# Antibody variants against an ESAT-6-like protein

The target is an ESAT-6-like protein from Eubacteriales: MADVNNIKLSPEQMEAKAAEFNTRCEEFNQVVSTMRNMVTSLCDEWAGHSSQAFYDQFQSLEPSFTATSDLITSIAQQLRDVSAAMQSIDQEIAGKIGAM

The starting antibody Fv, numbered sequentially along its heavy (H:) and light (L:) chains, is: VH: QVQLQESGPGLVKPSETLSLTCTVSGGSISDARYLWGWIRQPPGKGLEWIGSIFPSGSTSYNPSLKSRVTISVDTSKNQFSLKMNSMTAADTAVYYCARERLVKDEGDDVTLFSYIDYWGQGTLVTVSS VL: QSALTQPPSVSGAPGQRVAISCTGSSANIGADYGVHWYQQLPRTAPKLLIYGNSKRASGVPDRFSGSQSGTSASLVITGLQPEDEADYFCQSGGFFLTPQVFGTGTKVTVL

The predicted pose of the binder on its target:
């Protein structure tokens, strides 16, 4: 079992994890799209006022789906930002050692 | 030497939007080692983190403020900005911009962290009632 | 969790030792993102004192030290000087989904 307190991630590992989160985000968006289609189809076959109320209830979840997708995308981007920061820090250290 | 300077109105009416800009000199806002943050301090009170932004535009916000805060970066002007909607008297505070340095700590179990290495002078924003 | 808990004030005579606690939770200090300390002299902006639990910023005297254990951290000032009279804030939090959180602040009074 990995010791999470001693994990050292390379820039390449961070970027690989970022790509994984982007893939999970695509999968999440596809699940949401599938559910939206299922709700729409169910409401097409379901007559009356209760069908509209059910549809409206599902629509009230859309901000949560958007927030979840944005969160996953943000995690991926922040991993890339940290990768860029680590590379820049490593170059700074190498430059100081070389100047000595 | 990096310097940070807040600018914007010192007085905002209730329900209106605060807009502040931080101008960075002596360094580049595009430098990947750094994030750029906003912090506030009500008079005689403690510090509250508002949010931070990477040079890429990626943001993190205080959950209690997130619904009304937007932080943005303009790399061509070497500036970053804060907008805060729906201001109330409780938002009266000194607003600081800050530079945060991301580092890897090899001496502790903390591997990745950020800390504020430079603060702006602060600008008092009063929300008049 | 909106703030880390610090004592409102501590005091000591010149030359004495004072300690400032900073108590958080598993979501912040306990997640090992590092605890940072800032000194705020009256009517000035804060300045960095300690970062990464125990590292002193450039120019900070040896009499300032920091530590972290579990969900708590501590700032210790030995050899207390009159110029150490200030407000001290701890901070914890990570770089993404973990919010940055400041402590409630501690006023150090030098008698």
């Amino acid at each position: 079992m990995a010791d999470v307190n001693n994990i050292k991630l390379s820039p390449e590992q961070m970027e690989a994890k970022a790509a994984e989160f982007n893939t999970r985000c695509e999968e999440f968006n596809q699940v949401v799209s599938t559910m939206r289609n299922m709700v729409t189809s169910l409401c097409d076959e379901w007559a009356g006022h209760s069908s509209q109320a059910f549809y409206d209830q599902f629509q009230s979840l859309e901000p949560s789906f958007t927030a979840t997708s944005d969160l996953i995308t943000s995690i991926a981007q922040q991993l890339r930002d940290v990768s860029a920061a680590m590379q820049s820090i490593d170059q700074e250290i190498a430059g100081k050692i070389g100047a000595m | 030497q990096v310097q940070l300077q807040e600018s914007g109105p010192g007085l905002v009416k209730p329900s209106e939007t605060l807009s502040l800009t931080c101008t960075v000199s002596g360094g580049s806002i595009s430098d990947a080692r750094y994030l750029w943050g906003w912090i506030r301090q009500p008079p005689g009170k403690g510090l509250e983190w508002i949010g931070s932004i990477f040079p890429s535009g990626s943001t993190s916000y205080n959950p209690s403020l997130k619904s009304r805060v937007t932080i943005s970066v303009d790399t061509s002007k070497n500036q970053f900005s804060l907008k805060m909607n729906s201001m109330t008297a409780a938002d009266t505070a000194v607003y600081y911009c800050a530079r945060e340095r991301l580092v890897k700590d090899e001496g502790d179990d903390v591997t990745l962290f950020s800390y504020i290495d430079y603060w702006g002078q602060g600008t008092l924003v009063t929300v008049s009632s | 969790q909106s703030a880390l808990t610090q004592p409102p004030s501590v005091s000591g005579a010149p030359g004495q030792r004072v300690a400032i606690s900073c108590t958080g939770s598993s979501a912040n200090i306990g997640a090992d993102y590092g605890v940072h300390w800032y000194q705020q002299l009256p009517r000035t902006a804060p300045k960095l004192l300690i970062y990464g639990n125990s590292k002193r910023a450039s120019g900070v005297p040896d009499r300032f030290s920091g530590s972290q254990s579990g969900t708590s951290a501590s700032l210790v000032i030995t050899g207390l000087q009159p110029e150490d009279e200030a407000d001290y804030f701890c901070q914890s939090g990570g770089f993404f989904l973990t919010p940055q959180v400041f402590g409630t602040g501690t006023k150090v009074t030098v008698l």

All structures and binding changes here are computed predictions, not measurements.

## 1. H:T111I

H:T111, in CDR-H3, only grazes the target's N5 and I7. The mutant is predicted to bind more tightly and becomes the working design. The more hydrophobic isoleucine brushes N5 and N6, which hardly explains the gain. The loops may settle differently, since H:R33 now reaches I97 and the G98 backbone, and H:S58 hydrogen-bonds to D81.

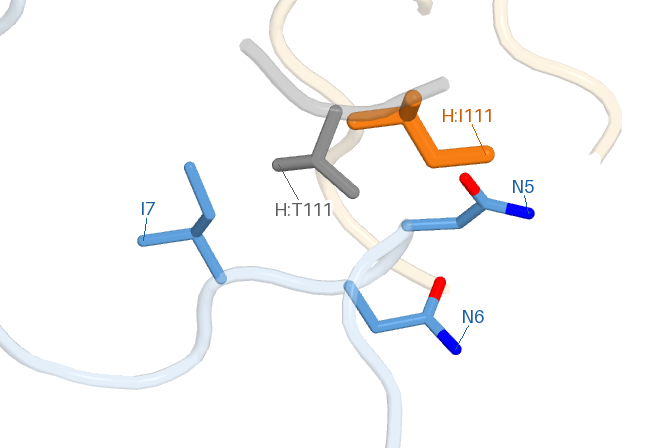
H:T111I beside target N5, N6 and I7, with the old side chain gray, the new one orange and target residues blue. The close-ups each come from a single predicted structure, whose polar contacts are dashed; the text follows the consensus of the predictions, so the two can differ.

## 2. H:D108N, H:V110L and L:D32T

In CDR-H3, H:V110 shares a backbone hydrogen bond with target I7, while H:D108 has no lasting contact; neither does L:D32 in CDR-L1. The predicted effect is neutral, and the swaps are dropped. The leucine lies against K8 without the I7 bond, the threonine skims N6 and the asparagine stays free, perhaps an even trade.

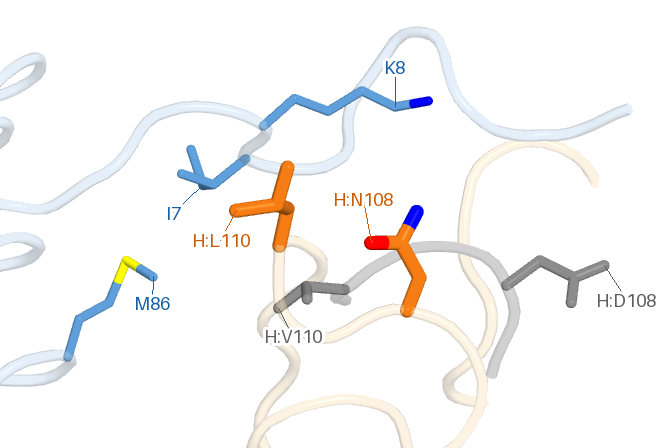
H:V110L and H:D108N with target I7, K8 and M86.

## 3. H:Y34R

H:Y34, in CDR-H1, lightly touches the target's last residue, M100. The mutant comes out far behind in the prediction and is discarded. No reliable pose emerges. So light a contact cannot explain this; the aromatic ring may support the antibody's own loops.

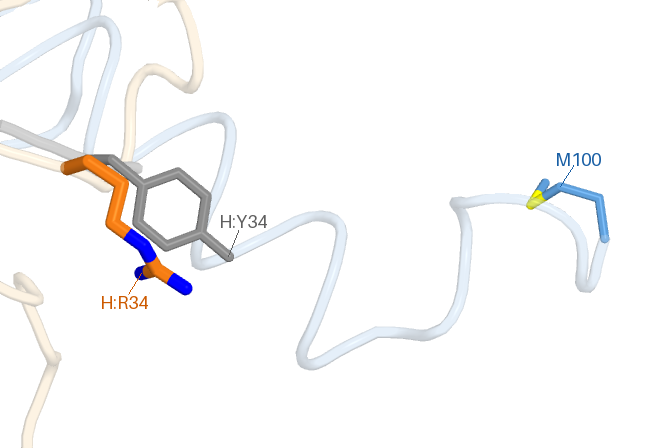
H:Y34R near target M100.

## 4. H:F54Y, H:S56T and L:Y33L

In CDR-H2, H:F54 rests against D81 on the target helix and H:S56 hydrogen-bonds to it, while L:Y33 in CDR-L1 leans on N5. The result is a large predicted loss, so the working design stands. Both heavy-chain replacements keep their D81 contacts, but the leucine leaves N5, and H:R33 loses I97 and G98. Extra bulk beside the helix may disturb the fit, though no single swap can be blamed.

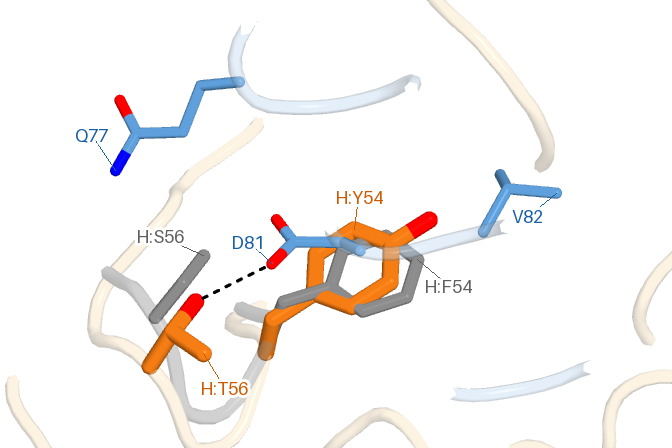
H:S56T and H:F54Y with target Q77, D81 and V82.

## 5. L:Y33N

Here the tyrosine lying against target N5 is replaced alone. Predicted binding is about the same, and the swap is not kept. The asparagine makes no persistent contact, so the ring appears dispensable. That shifts suspicion in mutant 4 toward CDR-H2, although leucine is untested alone.

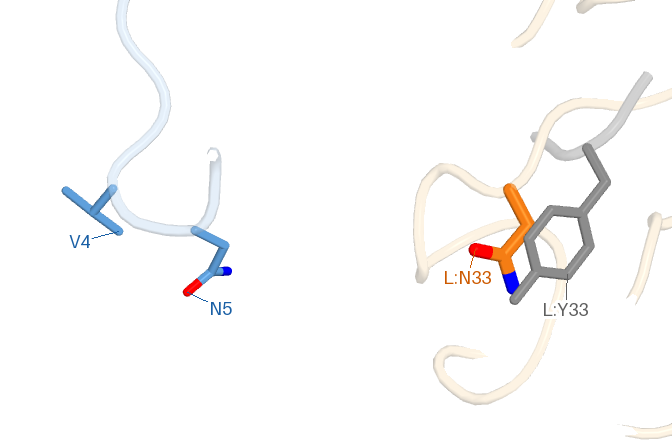
L:Y33N beside target V4 and N5.

## 6. H:R33E, H:Y34V and H:R101H

H:R33 in CDR-H1 and H:R101 in CDR-H3 both form salt bridges with target E92. H:R33 also touches S88, I89 and I97 and bonds to the G98 backbone, while H:Y34 grazes M100. The mutant is expected to be a much weaker binder and is set aside. It has no dependable pose. Glutamate would plausibly repel E92, and histidine is short and mostly uncharged, but losing H:Y34 could be enough by itself.

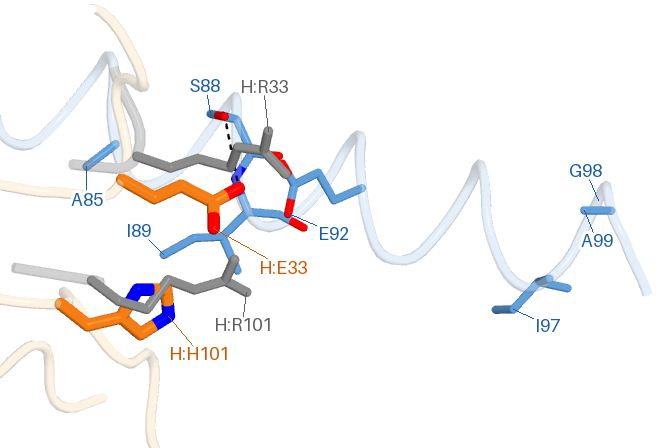
H:R33E and H:R101H with target residues including S88, E92, I97 and G98.

## 7. H:S60N, L:Y33N and L:G34N

H:S60 in CDR-H2 and L:G34 in CDR-L1 make no regular contact with the target, and L:Y33 rests on N5. The predicted effect is positive, and this mutant becomes the working design.

H:N60 hydrogen-bonds to Q78 and L:N33 to N5, while L:N34 stays free. H:S58 switches from D81 to Q78, which also gains contact with H:F54 and the H:T59 backbone. Amides both donate and accept hydrogen bonds, so they probably suit these glutamine and asparagine partners. L:Y33N alone is neutral, so the gain seems to need one or both companion swaps.

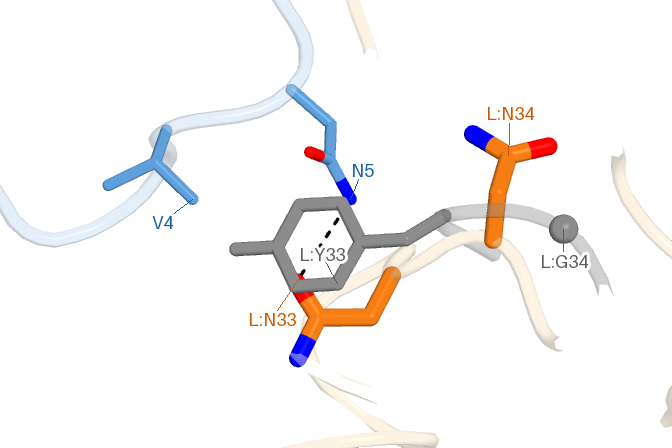
L:Y33N and L:G34N beside target V4 and N5.

## 8. H:D109V

H:D109, in CDR-H3, forms a salt bridge with target K8. The mutant comes out level in the prediction and is not retained. Valine loses the bridge and finds no other partner. The charge pair may be worth little because water competes for both groups.

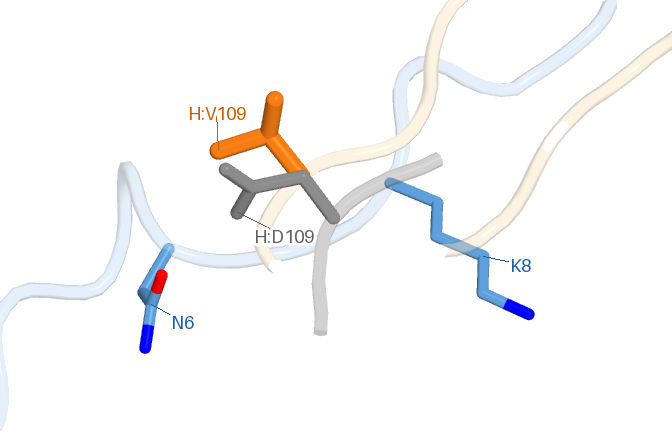
H:D109V with target N6 and K8.

## 9. H:K104Y

H:K104, also in CDR-H3, pairs with the negative charge of target D90. There is no clear predicted change, and the lysine stays. Tyrosine hydrogen-bonds to D90 and lies against M86 and I89. The pose shifts, with H:R33 losing I97 and G98 and H:L112 losing its backbone bond to N5, so gains and losses may cancel.

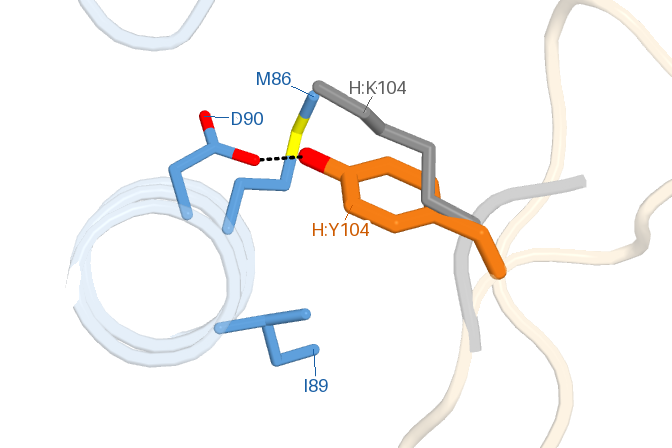
H:K104Y with target M86, I89 and D90.

## 10. H:K104F

The same lysine, the partner of D90, now becomes phenylalanine. This mutant is predicted to bind more weakly and is dropped. The ring meets V82, A85, M86 and I89 but offers D90 nothing. H:R33 again loses I97 and G98, and L:L97 leaves S74. Since tyrosine differs only by its hydroxyl, a polar partner for D90 seems to matter more than extra hydrophobic contact.

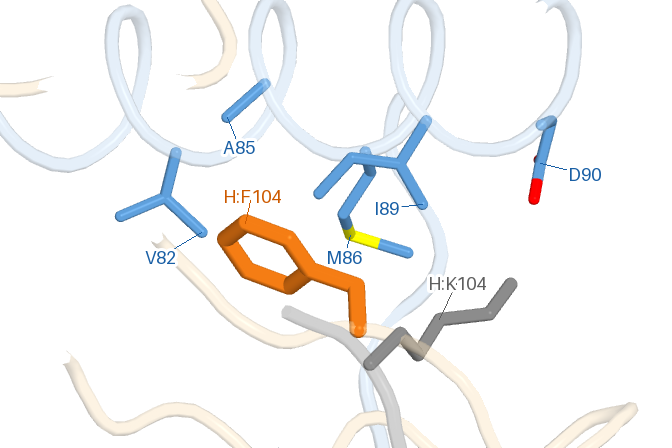
H:K104F with target V82, A85, M86, I89 and D90.

## 11. H:R99V, H:D108G and H:I111E

Within CDR-H3, H:R99 hydrogen-bonds to the target's M100 backbone, H:I111 sits against N5 and N6, and H:D108 is unengaged. Predicted binding holds roughly steady, and the working design is unchanged. None of the new residues holds a contact. The H:D109 bridge to K8 and the H:R33 contacts with I97 and G98 also vanish, while H:K104 gains I89. These contacts at the target's ends may count for little, which further clouds the reason for mutant 1's gain.

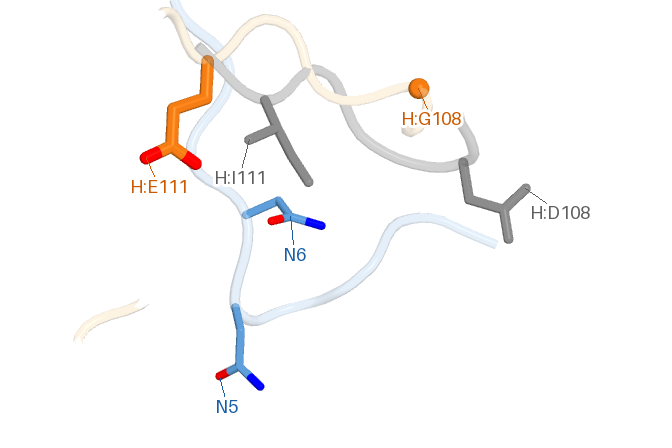
H:I111E and H:D108G with target N5 and N6.

## 12. H:F54R

The ring of H:F54 lies against target Q78 and D81. The predicted effect is strongly negative, and phenylalanine is retained. Arginine forms a salt bridge with D81 and a hydrogen bond with Q78, yet its neighbors suffer: H:S56 leaves Q77, and H:S58 and H:T59 lose their bonds to Q78, with H:S58 returning to D81. A plain nonpolar ring probably seats CDR-H2 better than a side chain with a polar tip, consistent with the tyrosine in mutant 4.

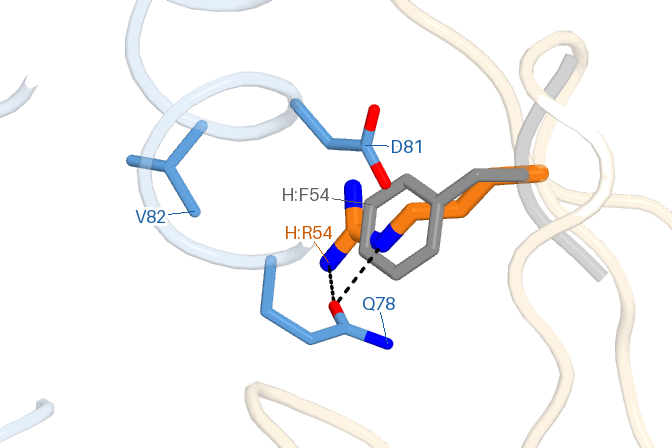
H:F54R with target Q78, D81 and V82.

## 13. L:A31S

L:A31, in CDR-L1, just brushes target D3. The prediction shows neither gain nor loss, and alanine stays. Serine has no stable contact, although L:D32 now touches D3 and H:D109 bonds to N6. The position seems too peripheral for a hydroxyl to matter.

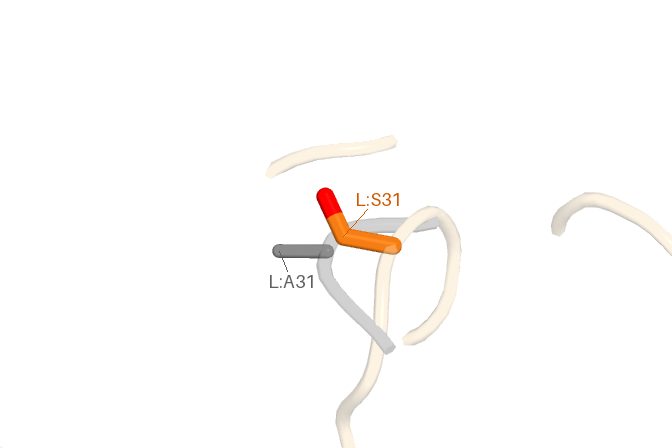
L:A31S, with no target residue close enough to be drawn.

## 14. H:V110N

H:V110 meets target I7 through a hydrogen bond between backbones. The mutant is expected to bind about as well and is not carried forward. Asparagine loses that bond and rests against K8, like the leucine in mutant 2. H:D108 takes over the K8 salt bridge from H:D109, suggesting an adaptable stretch of loop.

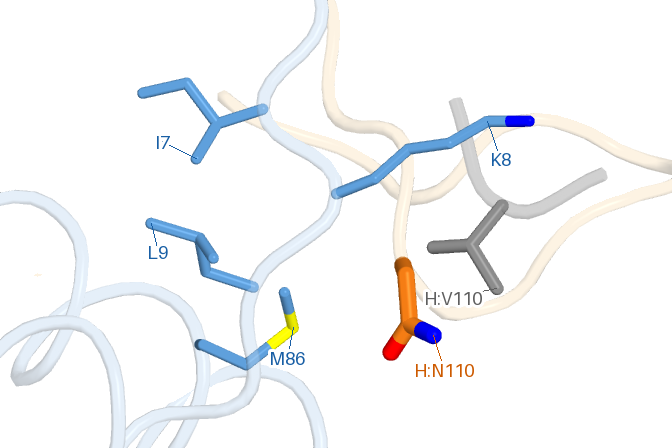
H:V110N with target I7, K8, L9 and M86.

## 15. H:G26S, H:R101M and L:F96Y

H:G26 in CDR-H1 grazes target M100, H:R101 pairs with E92, and L:F96 in CDR-L3 nestles against Q78 and L79. The mutant is predicted to bind far more weakly and is discarded. Serine and methionine hold no contacts, and tyrosine keeps Q78 but not L79. The pose moves, and H:R33 no longer lies against E92 or I97 or bonds to G98. Losing a charge partner for E92 and adding a hydroxyl near L79 are both plausible causes, but they cannot be separated from each other or from the glycine swap.

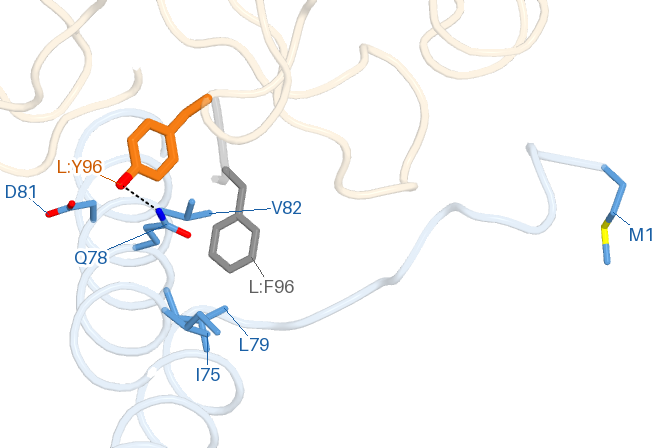
L:F96Y with target residues including I75, Q78, L79 and V82.

## 16. H:S58K, L:G94L and L:L97Q

H:S58 touches target Q77 and hydrogen-bonds to Q78. In CDR-L3, L:L97 covers S74, I75 and Q78 and bonds to Q78 through its backbone, while L:G94 is free. The mutant falls far behind in the prediction, leaving the working design in place. Lysine reaches to S74 and the new leucine to N5, but glutamine loses hold of the helix. H:F54 and H:T59 also lose Q78, and H:S56 loses Q77. Dismantling the network around Q78 is the likely cost, whichever swap drives it.

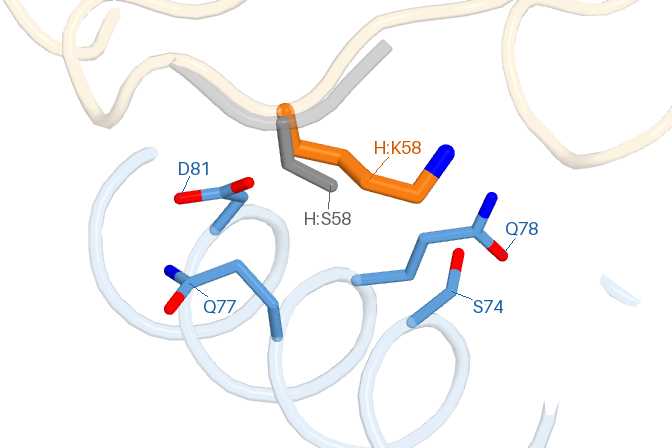
H:S58K with target S74, Q77, Q78 and D81.

## 17. L:D32N

In the working design, the backbone of L:D32 hydrogen-bonds to target N5. The predicted effect is negligible, and the swap is not adopted. Asparagine keeps no firm contact, so neither that bond nor the negative charge appears important.

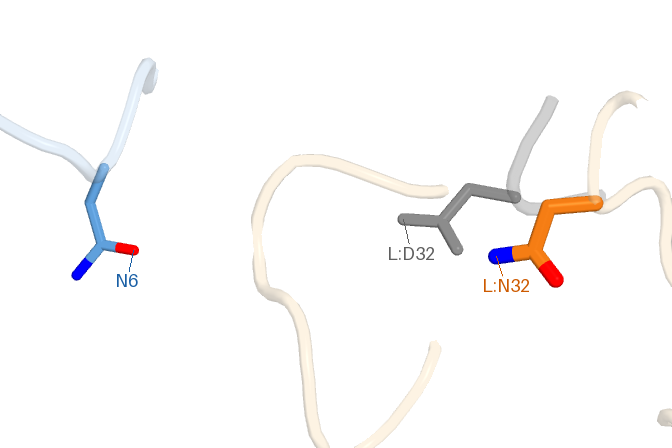
L:D32N near target N6.

## The final design and what the target wants

The best design is mutant 7, which carries H:T111I, H:S60N, L:Y33N and L:G34N: VH: QVQLQESGPGLVKPSETLSLTCTVSGGSISDARYLWGWIRQPPGKGLEWIGSIFPSGSTNYNPSLKSRVTISVDTSKNQFSLKMNSMTAADTAVYYCARERLVKDEGDDVILFSYIDYWGQGTLVTVSS VL: QSALTQPPSVSGAPGQRVAISCTGSSANIGADNNVHWYQQLPRTAPKLLIYGNSKRASGVPDRFSGSQSGTSASLVITGLQPEDEADYFCQSGGFFLTPQVFGTGTKVTVL

It is predicted to bind much more tightly than the starting antibody, with moderate confidence in the modelled interface.

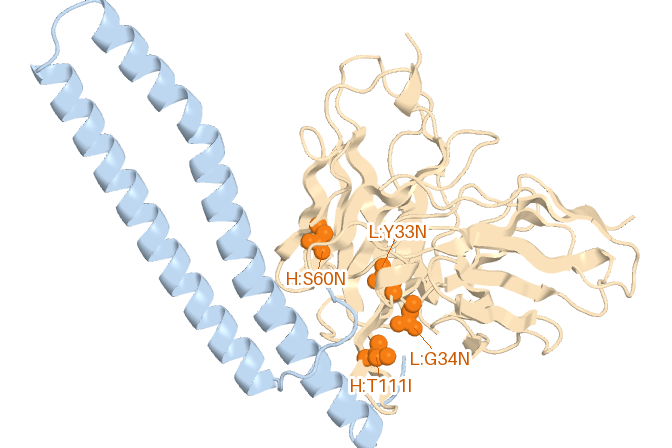
The final complex, with the target pale blue, the binder pale orange and side chains changed from the start as orange spheres.

The predictions favor a close fit to the target helix from S74 to E92. Around Q78 and D81, that means small polar side chains at H:56, H:58 and H:60 beside a phenylalanine at H:54. The hydrophobic I75, L79 and V82 are met by L:L97, L:F96 and L:F95, respectively. Farther along, the favored designs give E92 arginines at H:33 and H:101, though neither is tested alone, and give D90 a polar partner at H:104, either lysine or tyrosine. Tyrosine is also favored at H:34, for reasons its contacts leave unclear.

The target's N-terminal loop is more forgiving. H:I111 and L:N33 lie beside it in the best design, but swaps at H:108 to H:110, L:31 and L:32 change little in the prediction. The changes to avoid are those that add bulk to CDR-H2, strip positive charge from around E92 or leave D90 unpartnered. A new salt bridge or hydrophobic contact is not expected to help if it displaces the network around Q78.